# Side-chain changes in a minibinder against a Coriobacteriia HTH cro/C1-type protein

A methionine on a short helix marks the binding site on the target, an HTH cro/C1-type domain-containing protein from Coriobacteriia. With nearby leucines and a valine, it forms a hydrophobic patch bordered by polar side chains and accessible backbone.

Target sequence: MTRNNIASERVRLGMSQQDLADKLNVSRDSVKDWESGETAIRSSKLVEMADIFGCSLDYLMARTPERILRCAVA

Starting minibinder, 77 residues: SALEEFLDRIAELYKAGLTKEQFVEAVRSYAEENPGYKEAADTFIFVLDNAVEYNEDEDAEDVAKVFAYIVKQYEAR

The predicted pose of the binder on its target:
Amino acid sequence: MTRNNIASERVRLGMSQQDLADKLNVSRDSVKDWESGETAIRSSKLVEMADIFGCSLDYLMARTPERILRCAVA
Amino acid sequence: SALEEFLDRIAELYKAGLTKEQFVEAVRSYAEENPGYKEAADTFIFVLDNAVEYNEDEDAEDVAKVFAYIVKQYEAR
Repeated sequence: MTRNNIASERVRLGMSQQDLADKLNVSRDSVKDWESGETAIRSSKLVEMADIFGCSLDYLMARTPERILRCAVA
Repeated sequence: SALEEFLDRIAELYKAGLTKEQFVEAVRSYAEENPGYKEAADTFIFVLDNAVEYNEDEDAEDVAKVFAYIVKQYEAR
């Protein structure tokens, strides 16, 4: 199982699983499975979700705890 | 542009019919030749390994858009 921040970001925006599924034109079960980390996600849907949530892919896939990448050390 | 060249290379590699593992290694090797994109490539590989559905049905352009989005994130920080 892969950790991710899909559910937390969806909830932060006040969206149900069905609301997100409708925006992405997928089934609610797909959103449920993605949130659990049990299934891989189509590339187009990853980018769509990152855009909807306004966060980095690093954060969305739990590589970093920071939603937005901070400045690299100059 | 260097970004467009990297995206074209990713799309070419995706269309080559490689296994996921072969695709990842090819991207890693290409990133070594383009060190300005090293961080973005590392994230791209992480996302591929952990999240992306790797199959023939997805357009190579959509796969390349993942990388483009990552580059935008790193450029915006």

All structures and binding outcomes here come from computational prediction, and none is measured.

The starting binder meets the target through helix 3, helix 4 and the loop between them. Helix 3 lies against target D58, M61 and R63, the loop follows target A40 to S43, and helix 4 crosses target V47 and L57.

## 1. A51→G

Binder loop residue A51, which touches target M61 and shares a backbone hydrogen bond with I41, becomes glycine. The binder bearing A51→G is predicted to engage the target far more tightly than the starting design does, and the mutation is carried forward.

G51 keeps the backbone bond and leaves target M61, which binder V47 now contacts. Binder E53 gains contact with target I41, while binder N50 loses its bond to T2. Removing the methyl group may let the loop and helix 3 settle closer to the target.

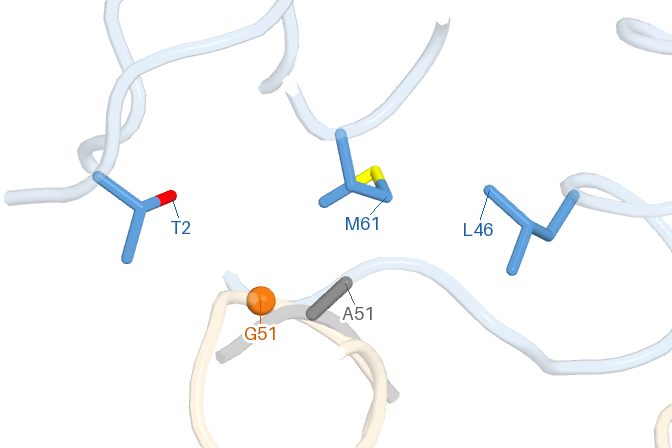
Binder A51→G, with the old residue in gray, the new one in orange and target T2, L46 and M61 in blue. Only one of the repeated predictions is pictured each time, with dashes for its possible hydrogen bonds; the discussion ignores those that don't recur across predictions.

## 2. Q73→D

In binder helix 4, Q73 hydrogen-bonds to the backbone of target C55 and L57 and rests against S56. The sequence containing Q73→D is predicted to bind much more loosely than the best design so far.

D73 touches target S56 and R70 but makes neither backbone bond, and bonds to target D51 and D58 disappear elsewhere. Aspartate is shorter than glutamine and lacks its donor group, which probably makes it a poorer partner for this backbone.

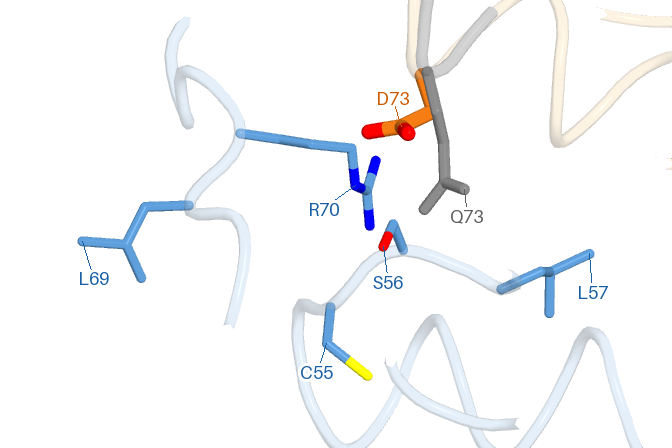
Binder Q73→D beside target C55, S56, L57 and R70.

## 3. Y69→T

Binder Y69, in helix 4, lies across target V47, A50, D51 and L57 and hydrogen-bonds to D51. For the Y69→T variant, computed binding is on par with that of the best design so far, which keeps its tyrosine.

T69 touches only target L57. The ring's wider contacts therefore seem to bring little net benefit.

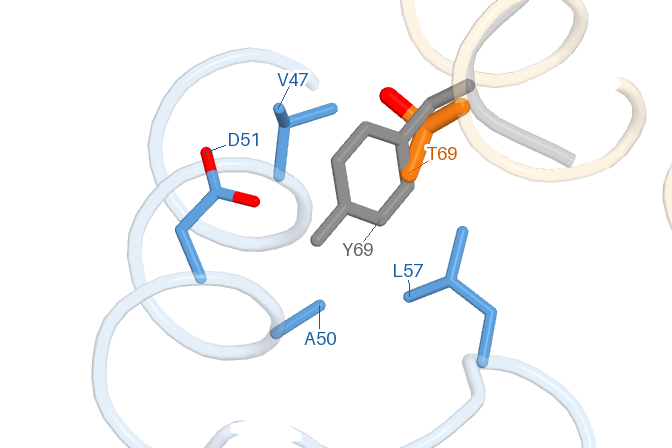
Binder Y69→T with target V47, A50, D51 and L57.

## 4. Y69→H

The same binder tyrosine, spanning target V47, A50, D51 and L57, now becomes histidine. The binder bearing Y69→H is expected to engage the target less tightly than the best design so far does.

H69 contacts only target V47. Unlike threonine, it gives up L57, and its polar ring may be a poor match for this largely nonpolar surface.

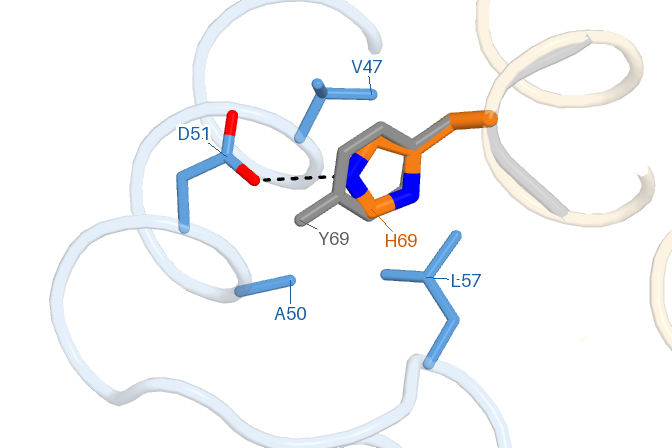
Binder Y69→H with target V47, A50, D51 and L57.

## 5. D62→R

Binder D62, in helix 4, only grazes target S43 and S44. The sequence containing D62→R binds more loosely in the prediction than the best design so far.

R62 finds no lasting partner. Binder V52 and V66 gain contacts, but binder V47 parts from target M61 and binder R77 from target R70. The longer, oppositely charged side chain may act indirectly, by shifting how the binder sits.

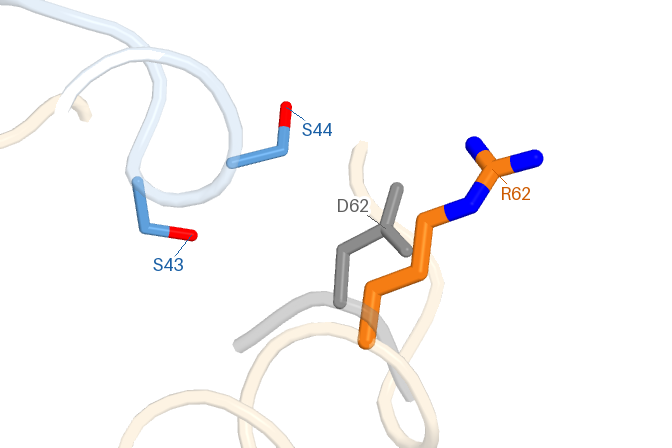
Binder D62→R near target S43 and S44.

## 6. R77→W

The binder's last residue, R77, lies along target L69, R70 and C71. For the R77→W variant, modelled binding is far weaker than that of the best design so far.

W77 keeps target C71 and reaches I68, but leaves L69 and R70. Binder V47 also loses target M61. A rigid indole probably follows this target loop less well than flexible arginine does.

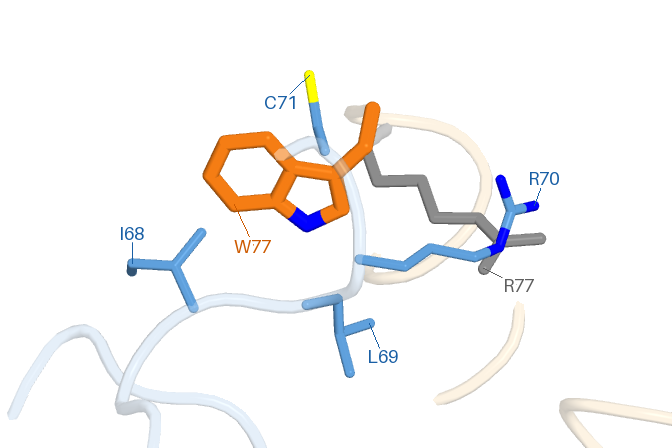
Binder R77→W beside target I68, L69, R70 and C71.

## 7. D62→Y

Tyrosine replaces binder D62, at the fringe of target S43 and S44. The binder bearing D62→Y is predicted to engage the target far less tightly than the best design so far does.

Y62 rests on target S44, but binder E53 loses its salt bridge to target R42, and binder V47 loses M61. Both replacements at position 62 add bulk and remove a negative charge, and either change could unsettle the interface.

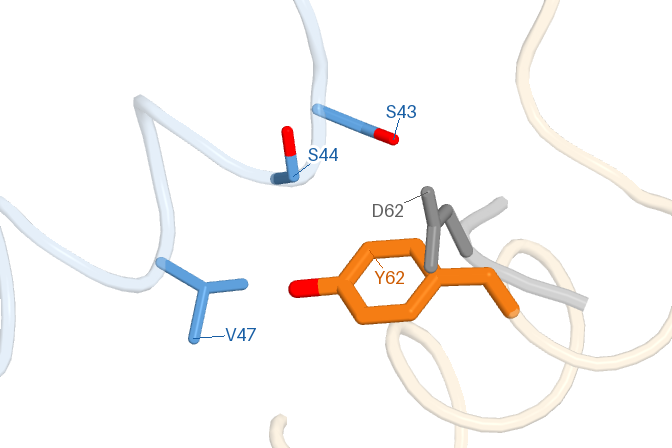
Binder D62→Y near target S43, S44 and V47.

## 8. I70→T

Binder I70, in helix 4, sits against target L57. The sequence containing I70→T is computed to bind more loosely than the best design so far.

T70 hardly reaches the leucine, and polar links to target R42 and D51 are lost elsewhere. The smaller, more polar side chain likely leaves L57 poorly covered.

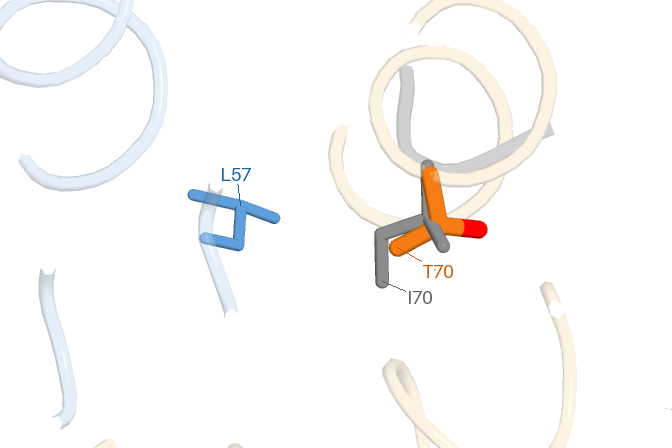
Binder I70→T next to target L57.

## 9. F46→M and Y69→I

Binder F46, in helix 3, touches target M61, A62 and R63, while binder Y69 spans V47, A50, D51 and L57. For the variant with F46→M and Y69→I, predicted binding is far weaker than that of the best design so far.

M46 retains only target R63, and I69 retains V47 and L57. Target M61 loses contact with binder positions 46 and 47. Uncovering this methionine is a plausible cost, although the effects of the two mutations cannot be separated.

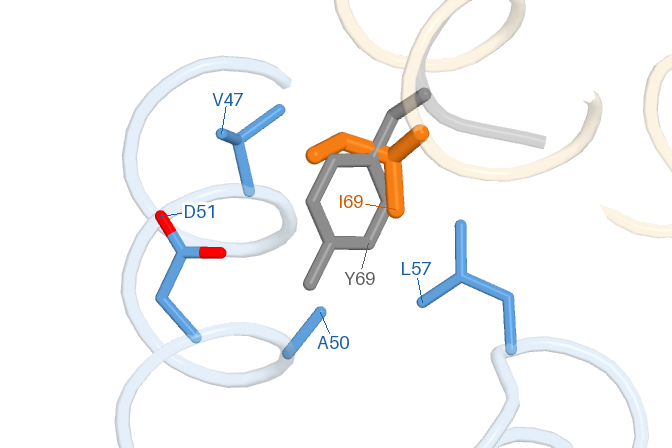
Binder Y69→I with target V47, A50, D51 and L57.

## 10. V47→L

Binder V47, in helix 3, contacts target L46 and M61. The binder bearing V47→L is predicted to engage the target more tightly than the best design so far does, so L47 is carried forward with G51.

L47 keeps both contacts and adds target L57, while binder V52 now meets target L46. The longer side chain probably fills the hydrophobic patch more completely.

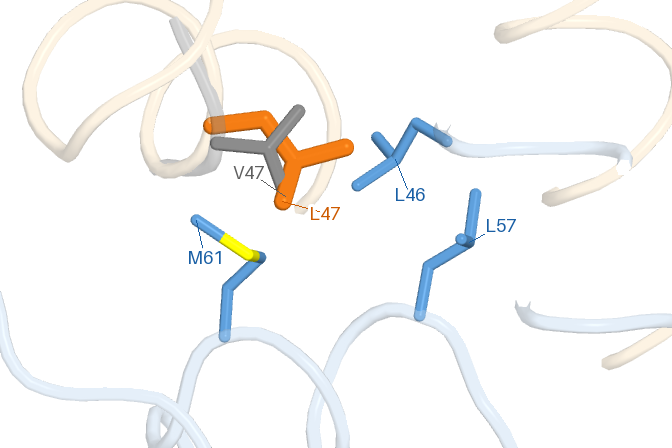
Binder V47→L among target L46, L57 and M61.

## 11. V52→L and Y69→T

Binder loop residue V52 touches target L46, and binder Y69 still covers V47, A50, D51 and L57. The sequence containing V52→L and Y69→T is expected to bind more tightly than the best design so far, and both mutations are kept.

L52 lies against target S43, T69 touches only L57, and binder L47 loses target L46. These contacts do not readily explain the gain. Y69→T alone was neutral in an earlier background, but V52→L is never tested alone, so the credit belongs to the pair.

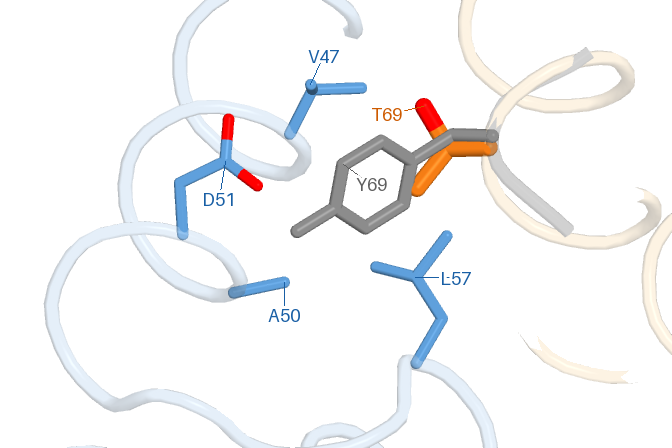
Binder Y69→T beside target V47, A50, D51 and L57.

## 12. Q73→D

In the updated binder, Q73 still touches target S56 and bonds to the backbone of C55 and L57. For this Q73→D variant, computed binding is weaker than that of the best design so far.

D73 keeps S56 and the L57 bond but loses the C55 bond. Binder T43 and Y74 stop bonding to target D58, and binder F46 leaves M61. Both backgrounds suggest that this site prefers an amide able to donate and accept hydrogen bonds.

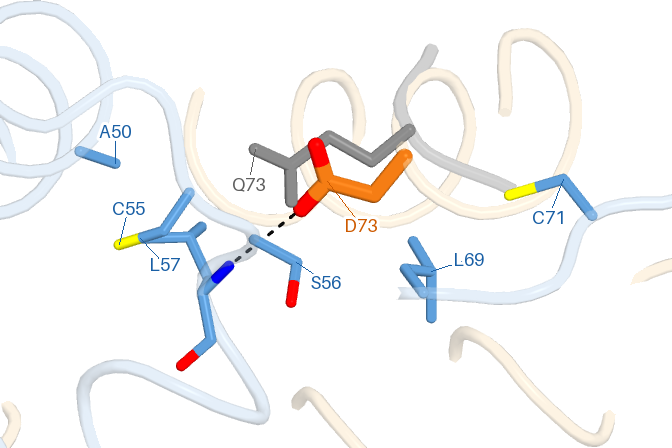
Binder Q73→D with target C55, S56, L57 and their neighbors.

## 13. E53→K

Binder loop residue E53 touches target A40 and R42 and pairs with I41 backbone to backbone. The binder bearing E53→K is predicted to engage the target about as tightly as the best design so far does, and E53 stays.

K53 makes the same contacts. Tolerance of the charge reversal suggests that backbone pairing and side-chain packing matter more here than charge.

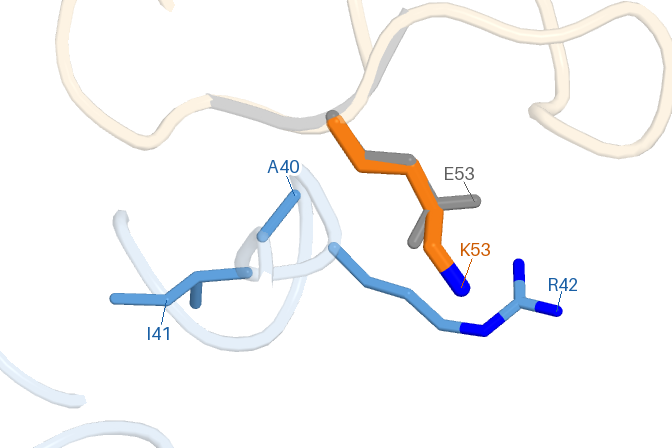
Binder E53→K beside target A40, I41 and R42.

## 14. F6→M

Binder F6, in helix 1, has no persistent contact with the target. The sequence containing F6→M is modelled to bind with essentially unchanged tightness and is not carried forward.

M6 also lies away from the interface, which probably accounts for the tolerance.

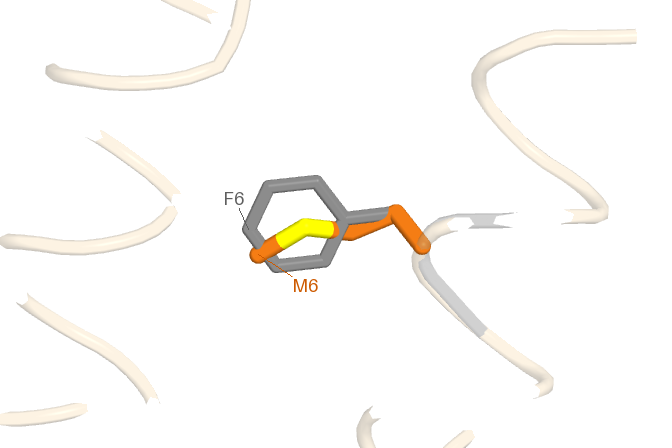
Binder F6→M, with no target residue close enough to draw.

## 15. E4→R and F6→A

Neither E4 nor F6 of binder helix 1 touches the target consistently. For the variant with E4→R and F6→A, predicted binding is on par with that of the best design so far, and neither mutation is kept.

The new residues also stay clear of the target. A backbone hydrogen bond appears from binder D57 to target R42, without evident benefit.

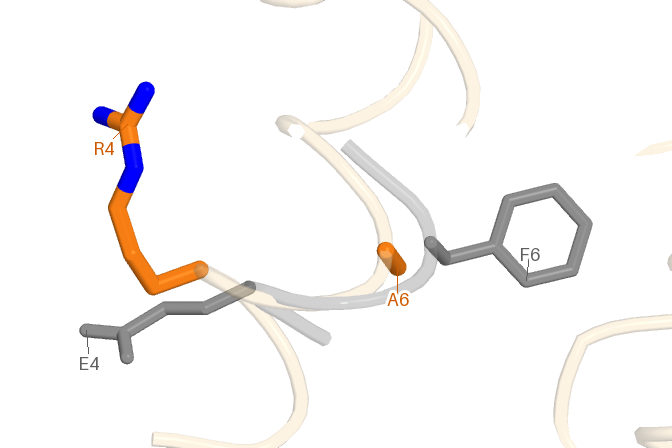
Binder E4→R and F6→A, with no target residue near enough to show.

## 16. V71→A

Binder V71 lies in helix 4 but has no stable target partner. The binder bearing V71→A is expected to engage the target about as tightly as the best design so far does, and valine stays.

A71 likewise makes no lasting contact, so this position appears to contribute little to the interface.

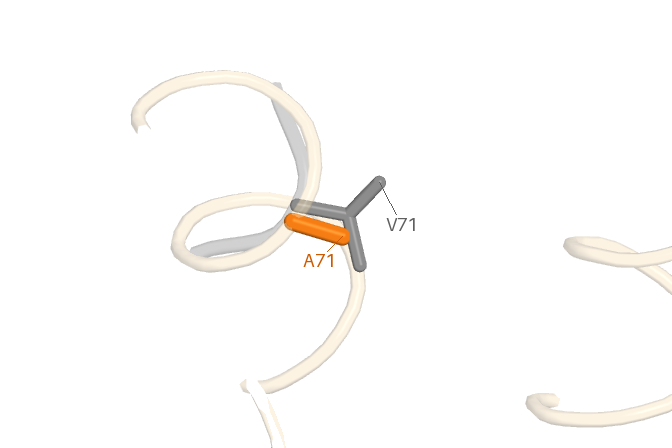
Binder V71→A, with no target residue within drawing range.

## What the target asks of a binder

The best design overall carries A51→G, V47→L, V52→L and Y69→T. It is predicted to bind far more tightly than the starting design, and its interface is modelled with confidence.

Final sequence: SALEEFLDRIAELYKAGLTKEQFVEAVRSYAEENPGYKEAADTFIFLLDNGLEYNEDEDAEDVAKVFATIVKQYEAR

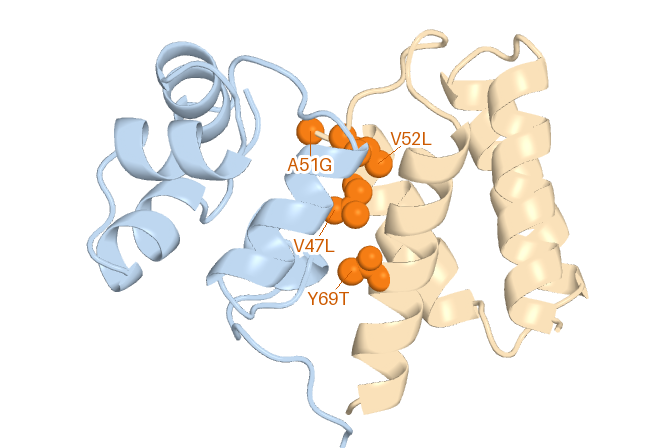
The final complex, with the target in pale blue, the binder in pale orange and side chains that differ from the start as orange spheres.

The predictions favor nonpolar cover for target L57 and M61, supplied by leucine at binder position 47 and isoleucine at 70, alongside F46. Threonine suffices at 69. In the binder loop, they favor glycine at 51, backbone pairing of positions 51 and 53 with target I41, and leucine at 52 when combined with T69. Position 53 accepts glutamate or lysine.

Around the patch, the predictions prefer glutamine at binder position 73 for the backbone of target C55 and L57, arginine at 77 along target L69 to C71, and aspartate at 62. Binder T43 and Y74 bond to target D58, and binder E58 to target S43, although no variant tests these three positions.

The predictions disfavor D73, T70, H69, W77, arginine or tyrosine at 62, and the pairing of M46 with I69 in the binder. The changes tried at binder positions 4, 6 and 71 make little computed difference.